The target was a bacterial putative nucleotidyltransferase.

Target sequence: MLKSREQILGLIEQNRDTLKKFGVRRLGLFGSSARGEATSNSDLDFVVDLAEKSFDAYMDLKAYLEDLFGCRVDLVLADTIKPRLRPIIQRETVYASGL

Starting nanobody, numbered sequentially like the target: QVQLQESGGGLVQAGGSLTLSCAVSGLSGFDYTMGWFRQAPGKEREFVAAILWVDGRTYYTDSVKGRFTISRDNAKNTVFLQMNSLKPEDTAVYYCAALLIASSRYAPREDLYDYWGQGTQVTVSS

Predicted complex (target, then binder):
């Protein structure tokens, strides 16, 4: 079933210890789910402040989130966003608490 | 410096096929999206297809679904657009472009792409 913004953020908060083990410092939801416009088959869009930005760390986190939410995840590294794109993404982002 | 070089354009009869290539240099890492856009004479440039570099997921505009396939060769840093069942309305200059985030949501947004090739002409005769 389609998860609300609050359900998505709640699951992140419930799993914060695991996310910290992946090196997550902050995790934000953006895109259609953050705006309440998601459909049941929508991808989830996350922006992440990740301690280690290696390919393996990125893919491990992406796989974890896809398993947790049961759908595809687009995972954007916060530190690599070009300045021109940063306001566009940040304006749409809602951050989870407790990280 | 990021450079994108398209090749493979040309003249082809309706129903025919072409493969476009885009050689990518100067991009490092994995968190970007490669896209193909096209611009027909007198029209605005429009999104055709995109591939997320990190996992190979692909996205297409509706008018090309089932006919066009975007793919990549990681070892050669090359993006391909296989175009089958070509129609006269596919006639356009085709551009390779790079979006420096791994996002399907933003893949159709041409205004967010930072790097562009010079384009290659595809002409489909009836």
């Amino acid at each position: 079933m389609l998860k609300s913004r609050e359900q998505i953020l709640g699951l992140i908060e419930q799993n914060r210890d695991t996310l910290k083990k992946f090196g997550v410092r902050r995790l934000g939801l953006f895109g259609s789910s953050a705006r309440g416009e998601a459909t049941s088959n929508s991808d989830l869009d996350f922006v992440v402040d990740l301690a280690e930005k290696s390919f393996d760390a990125y893919m491990d986190l992406k796989a974890y989130l896809e398993d947790l939410f049961g759908c595809r995840v687009d995972l954007v590294l916060a530190d690599t966003i070009k300045p021109r794109l940063r306001p566009i993404i940040q304006r749409e982002t809602v951050y989870a608490s407790g990280l | 410096q990021v450079q994108l070089q398209e090749s493979g354009g040309g003249l082809v009869q309706a129903g025919g096929s072409l493969t476009l290539s885009c050689a990518v240099s100067g991009l490092s890492g994995f968190d970007y999206t490669m896209g193909w856009f096209r611009q027909a004479p007198g029209k605005e440039r429009e999104f055709v297809a995109a591939i997320l570099w990190v996992d190979g997921r692909t996205y297409y505009t509706d008018s090309v679904k089932g006919r066009f396939t975007i793919s990549r060769d990681n070892a050669k840093n090359t993006v391909f657009l296989q175009m089958n069942s070509l129609k006269p309305e596919d006639t356009a200059v085709y551009y390779c472009a790079a979006l420096l985030i791994a996002s399907s949501r933003y893949a159709p947004r041409e205004d967010l792409y930072d790097y562009w090739g010079q384009g290659t002409q595809v002409t489909v005769s009836s």

All structures and binding effects described here were computed, not measured in a laboratory.

The first trial changed alanine 102 to tyrosine and arginine 105 to lysine, both in the binder's CDR3 loop. Ala102 had grazed the target's Tyr58 and Asp74 to Val76. Arg105 had rested on the target's Phe30, Gly31 and Asp45, pairing with Glu92 near the like-charged Arg35. The predicted verdict was greatly reduced binding. No reliable pose emerged, perhaps because a ring could not fit where alanine had sat.

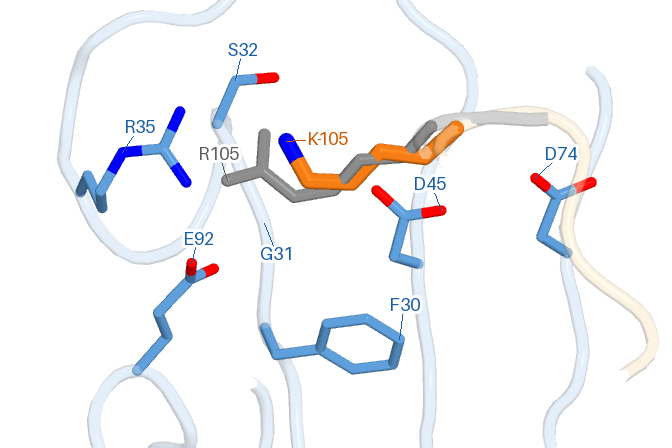
Arginine 105 to lysine near the target's Asp45 and Glu92, with the old side chain gray, the new one orange and target residues blue. The close-ups each come from a single predicted structure, whose polar contacts are dashed; a bond that most other predictions lack is treated as absent in the text.

Trial 2 changed valine 54 to leucine in CDR2 and tyrosine 113 to phenylalanine in CDR3. Val54 had lain against the target's Phe55 and Tyr58, while Tyr113 had brushed its Arg84. Set against the running best, still the starting design, this variant was a weaker predicted binder. Phe113 gained a backbone hydrogen bond to Arg84, but Leu54 lost Tyr58, and the binder's Asp31 left the target's Leu77 and Thr80. The longer leucine may have shifted the neighboring loops.

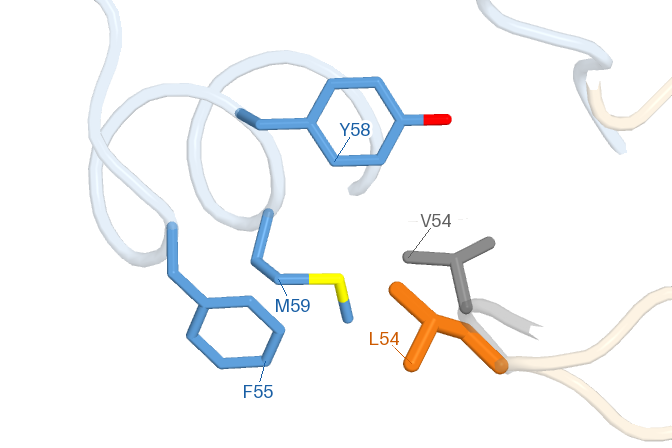
Valine 54 to leucine beside the target's Phe55 and Tyr58.

Trial 3 combined arginine 57 to tyrosine, in CDR2, with arginine 105 to lysine. Both arginines had faced like charges, the target's Arg72 and Arg35 respectively. Think of the pair as a predicted upgrade to binding, and it became the running best. Tyr57 still leaned on Arg72, which now formed a salt bridge with the binder's Asp55. Lys105 traded Glu92 for a salt bridge to the target's Asp45 and a hydrogen bond to Ser32. Relief of repulsion probably helped, and lysine's acceptance here pointed to Tyr102 as the earlier problem.

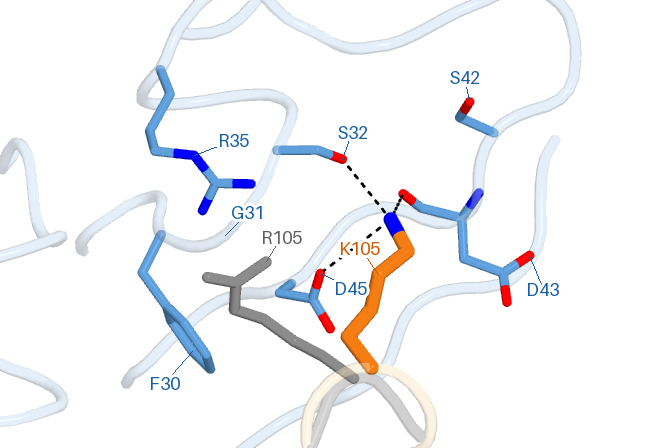
Arginine 105 to lysine among the target's Ser32, Arg35 and Asp45.

Trial 4 changed phenylalanine 30 to serine in CDR1 and aspartate 114 to asparagine in CDR3. The binder's Phe30 had covered the target's Ser54, Phe55, Tyr58 and Leu77, and Asp114 had paired with its Arg84. With these substitutions, the modelled complex seemed far more loosely bound. Ser30 only skimmed Phe55, Asn114 only skimmed Arg84, and the binder's Asp31 and Val54 lost contacts too. Giving up both a hydrophobic anchor and a salt bridge likely explained the drop.

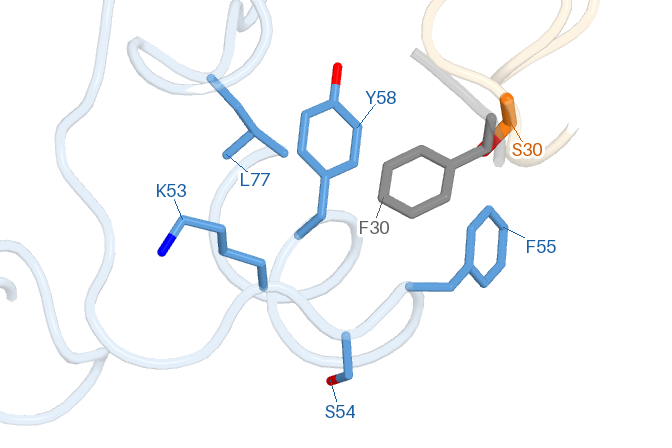
Phenylalanine 30 to serine by the target's Phe55, Tyr58 and Leu77.

Trial 5 changed phenylalanine 30 to lysine, leucine 52 to glutamate, leucine 100 to aspartate and alanine 102 to arginine. Phe30 had covered the target's Phe55 patch, and Leu100 had rested on its Lys82. Leu52, in CDR2, and Ala102 had both sat lightly by the target's Asp74. Through these substitutions, predicted affinity fell steeply. No dependable pose remained, plausibly because four charges had replaced nonpolar groups at the interface.

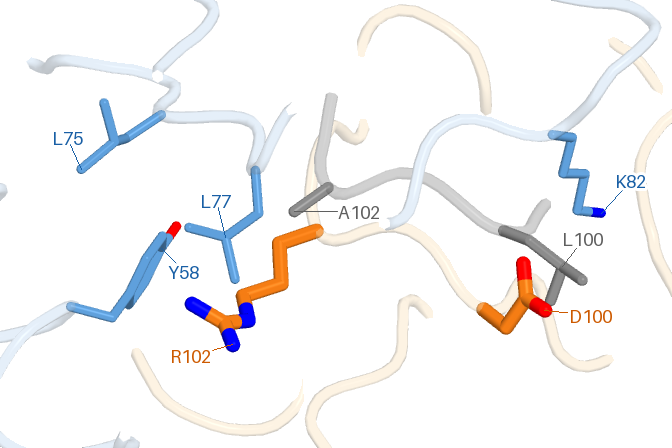
Alanine 102 to arginine and leucine 100 to aspartate, with the target's Tyr58, Leu75 and Lys82.

Trial 6 changed valine 54 to alanine, tyrosine 57 to aspartate, and both aspartate 111 and leucine 112 to valine. Val54 had touched the target's Phe55 and Tyr58, and Tyr57 its Arg72. The two CDR3 residues had made backbone hydrogen bonds to the target's Arg84, with Leu112 also against Leu85. In this variant, predicted recognition of the target was much poorer. Both valines preserved those contacts, but Ala54 lost Phe55. Asp57 paired with Arg72 while the binder's Asp55 let go of it, so the new salt bridge may merely have replaced an old one.

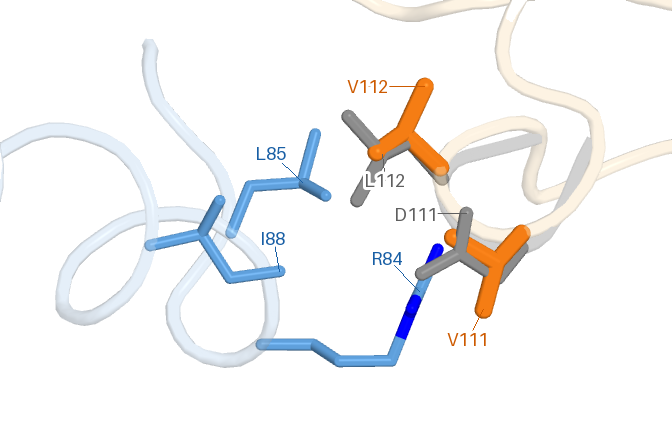
Leucine 112 to valine and aspartate 111 to valine beside the target's Arg84 and Leu85.

Trial 7 changed phenylalanine 30 to tyrosine, on the target's Phe55 patch, and tyrosine 57 to arginine, against its Arg72. The computed verdict was reduced binding. Tyr30 retained the packing and added hydrogen bonds to the backbone of the target's Lys53 and Ser54. Arg57 paired with the target's Asp43 and Asp74 but sat near Lys62 and Arg72, so repulsion may have outweighed the gains.

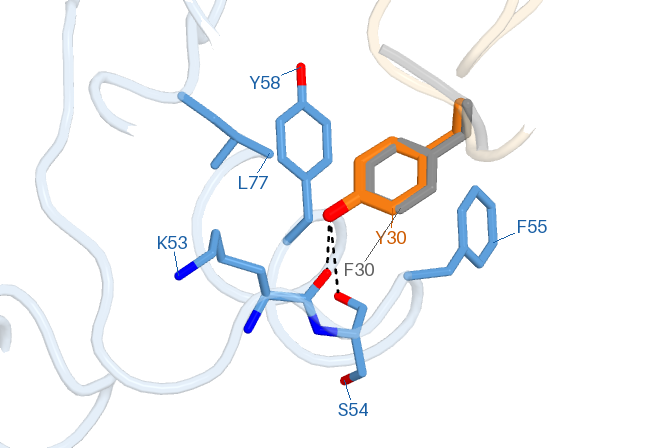
Phenylalanine 30 to tyrosine near the target's Lys53, Ser54 and Phe55.

Trial 8 changed phenylalanine 30 to valine, leucine 52 to histidine, lysine 105 to arginine and tyrosine 106 to lysine. The first two had met the target's Phe55 patch and, faintly, its Arg72 and Asp74. Lys105 had held Ser32 and Asp45, while Tyr106 had lain on the target's Phe30 and Ile89 and hydrogen-bonded to Glu92. Beside the running best, the variant was predicted to be a far weaker binder. It had no trustworthy pose, possibly because two well-seated rings were gone.

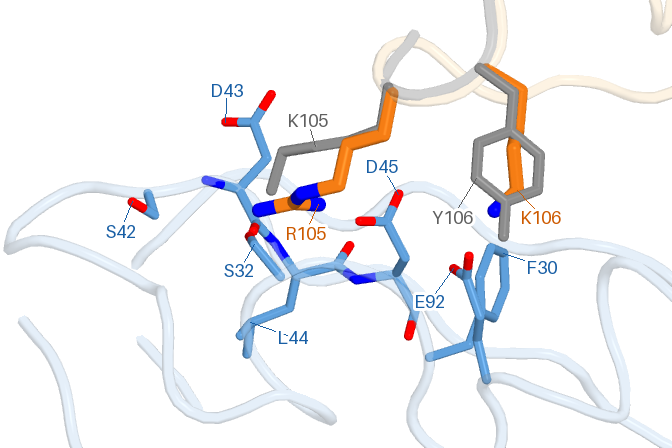
Lysine 105 to arginine and tyrosine 106 to lysine, laid onto the earlier pose near the target's Phe30, Asp45 and Glu92.

Trial 9 changed phenylalanine 30 to serine, tyrosine 57 to arginine, isoleucine 101 to valine and lysine 105 to arginine. These had touched, in order, the target's Phe55 patch, Arg72, Val76 with Ile89, and Ser32 with Asp45. The set amounted to a large predicted downgrade. Ser30 again left the patch nearly bare, Val101 exchanged Ile89 for Leu85, and both arginines faced positive target residues. Their salt bridges to the target's Glu66 and Glu92 apparently could not compensate.

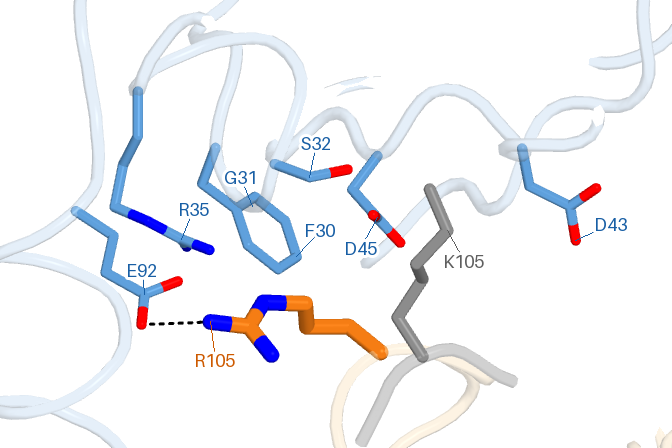
Lysine 105 to arginine among the target's Arg35, Asp45 and Glu92.

Trial 10 changed phenylalanine 30 to methionine, tyrosine 57 to glutamate, leucine 99 to tryptophan and leucine 112 to asparagine. The rings had met the target's Phe55 patch and Arg72. Both leucines had reached its Leu85, Leu99 only just. With these changes, the predicted complex seemed much looser. No convincing pose formed, leaving no contacts to single out a cause.

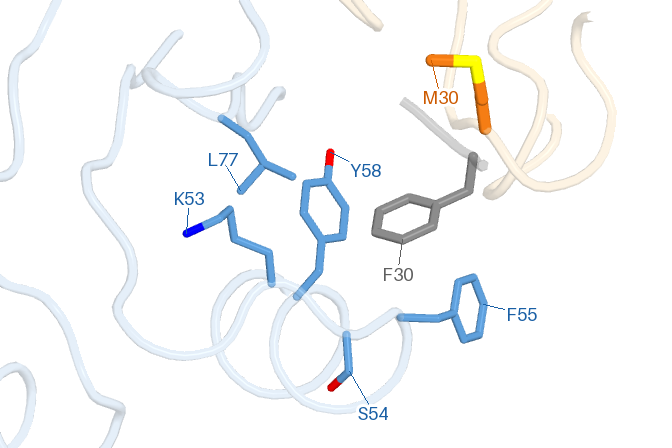
Phenylalanine 30 to methionine, laid onto the earlier pose by the target's Phe55 and Tyr58.

Trial 11 changed tyrosine 57 to phenylalanine, against the target's Arg72, and tyrosine 115 to aspartate, at the end of CDR3 and marginally touching its Lys82. Through these substitutions, predicted affinity held about steady, and the running best stayed. Phe57 still rested on Arg72, and Asp115 made no lasting contact. This suggested that the ring at 57 mattered more than its hydroxyl, and that position 115 contributed little.

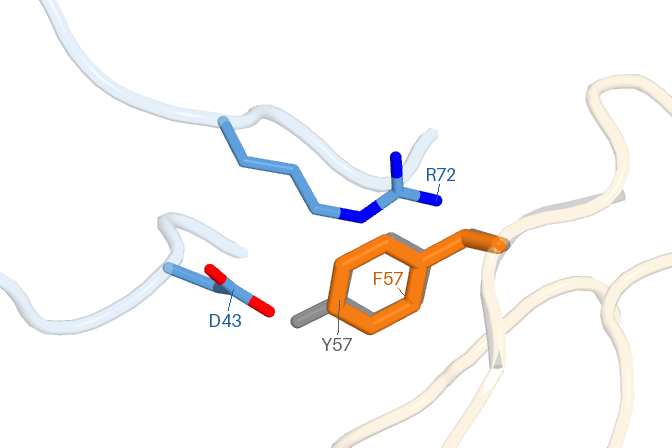
Tyrosine 57 to phenylalanine near the target's Asp43 and Arg72.

Trial 12 changed phenylalanine 30 to histidine, on the target's Phe55 patch, and tyrosine 113 to arginine, at the fringe of its Arg84. Here, modelled recognition of the target was far poorer, with no reliable pose. Histidine may have been too small and polar for the patch, and Arg113 may have repelled Arg84.

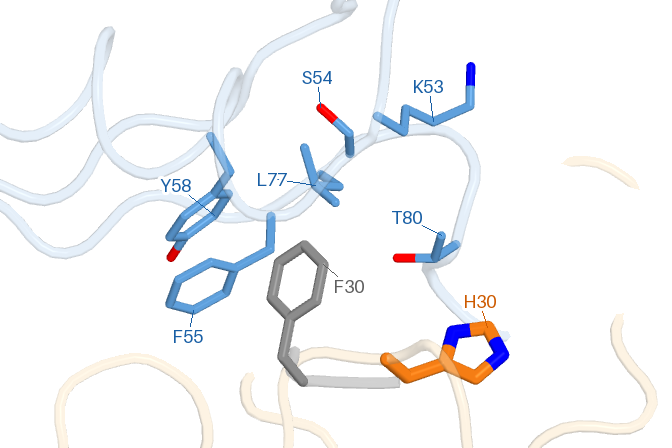
Phenylalanine 30 to histidine, laid onto the earlier pose by the target's Phe55, Tyr58 and Leu77.

Trial 13 changed aspartate 55 to asparagine, serine 104 to threonine, tyrosine 106 to aspartate and aspartate 114 to glutamate. On the target, Asp55 had paired with Lys62 and Arg72, Ser104 had hydrogen-bonded to Asp74, Tyr106 had met Phe30, Ile89 and Glu92, and Asp114 had paired with Arg84. The predicted verdict was sharply reduced binding. No pose could be trusted, but neutralizing Asp55 and placing an acid near Glu92 were both plausible causes.

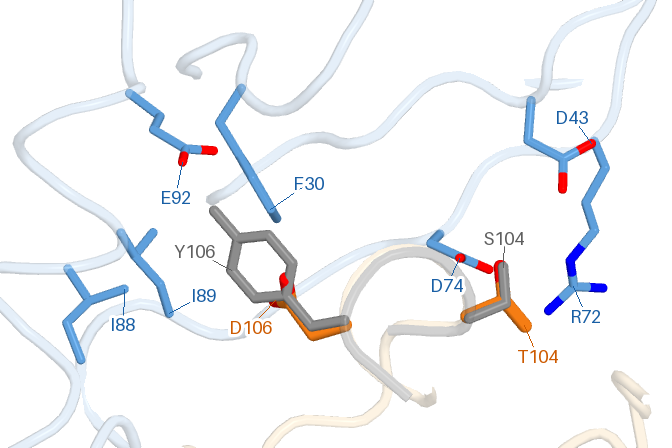
Tyrosine 106 to aspartate and serine 104 to threonine, laid onto the earlier pose near the target's Asp74, Ile89 and Glu92.

Trial 14 changed phenylalanine 30 to tyrosine, lysine 105 to tyrosine, leucine 112 to methionine and tyrosine 115 to tryptophan. These had touched, in order, the target's Phe55 patch, Ser32 with Asp45, Arg84 with Leu85, and, faintly, Lys82. Set against the running best, the variant was a stronger predicted binder and took its place. Tyr30 added a hydrogen bond to the backbone of the target's Lys53. Tyr105 gave up lysine's polar contacts to lie on the target's Phe30 and Gly31, Met112 additionally reached Ile88, and Trp115 found no steady partner. Broader packing probably helped, though no substitution could be credited alone.

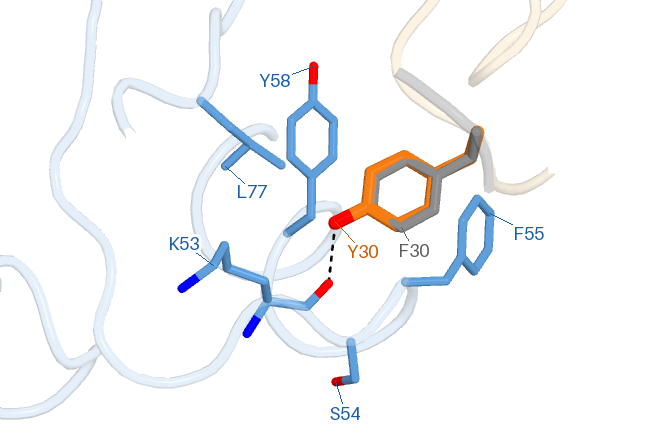
Phenylalanine 30 to tyrosine beside the target's Lys53, Phe55 and Tyr58.

Trial 15 changed tyrosine 30 to phenylalanine, tyrosine 57 to proline, leucine 99 to lysine and leucine 100 to proline. Tyr30 had held the target's Phe55 patch and Lys53, Tyr57 its Arg72, and Leu100 its Lys82, while Leu99 had grazed Leu85. Think of this set as a severe predicted downgrade, with no credible pose. Since phenylalanine had served at 30 before, loop distortion by the prolines or the new charge at 99 seemed likelier causes.

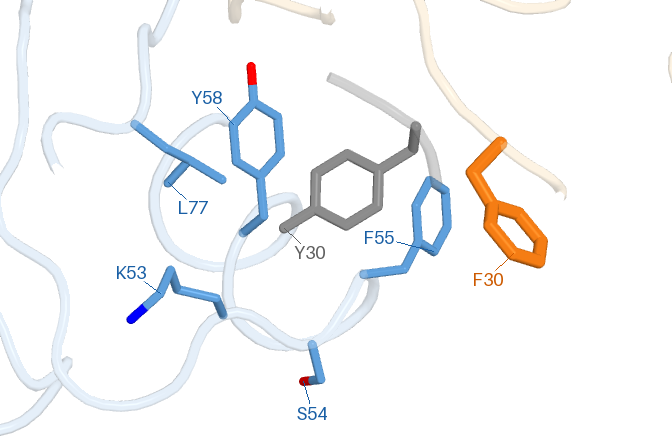
Tyrosine 30 to phenylalanine, laid onto the earlier pose by the target's Lys53 and Phe55.

Trial 16 changed tyrosine 30 to leucine, leucine 100 to serine, serine 103 to arginine and tyrosine 113 to glutamate. The first two had rested on the target's Phe55 patch and Lys82. Ser103 had brushed the target's Phe30, Asp74 and Val76, and Tyr113 its Arg84. With these substitutions, the computed complex seemed far more loosely bound and had no dependable pose. Lost packing at 30 and 100, or crowding at 103, may have been responsible.

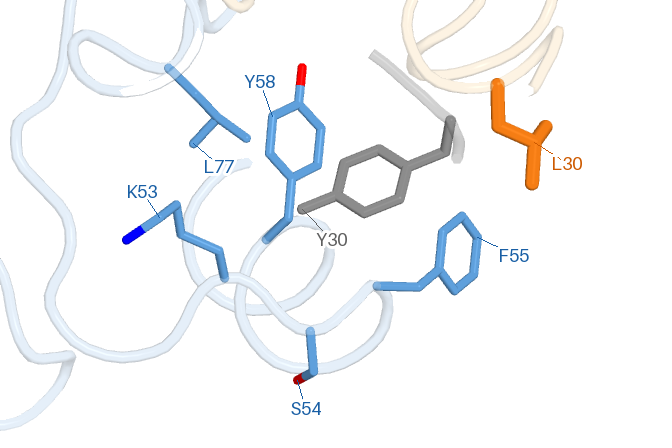
Tyrosine 30 to leucine, laid onto the earlier pose by the target's Phe55, Tyr58 and Leu77.

The overall best came from trial 14, carrying Tyr57 from trial 3 along with Tyr30, Tyr105, Met112 and Trp115. It was predicted to bind far better than the starting design, with a confidently modelled interface.

Final sequence: QVQLQESGGGLVQAGGSLTLSCAVSGLSGYDYTMGWFRQAPGKEREFVAAILWVDGYTYYTDSVKGRFTISRDNAKNTVFLQMNSLKPEDTAVYYCAALLIASSYYAPREDMYDWWGQGTQVTVSS

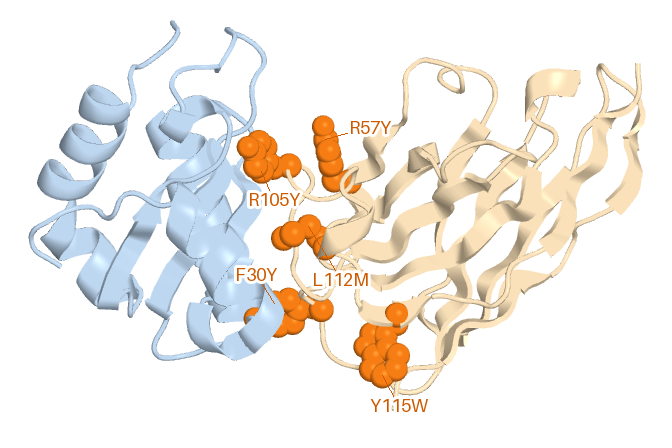
The whole final complex, with the target pale blue, the binder pale orange and side chains that differ from the start as orange spheres.

The predictions favored tyrosine or phenylalanine at binder position 30, covering the target's Phe55, Tyr58 and Leu77, with Val54 alongside and Asp31 reaching Thr80. Facing the target's Lys62 and Arg72, they favored aspartate at 55 and an uncharged ring at 57. In CDR3, they favored Ser104 bonding to the target's Asp74, tyrosines at 105 and 106 on its Phe30, and hydrophobic side chains at 100, 101 and 112 against Lys82, Val76 and Leu85 respectively. The target's Arg84 was held by the binder's Asp114 and the backbone of 111 and 112.

The predictions argued against other residues at 30, a charge at 57, bulk at 102 or 103, loop prolines, and removing Tyr106 or the charges at 55 and 114. Because substitutions always came in groups, these preferences remained inferences, best supported at the repeatedly varied positions 30 and 57.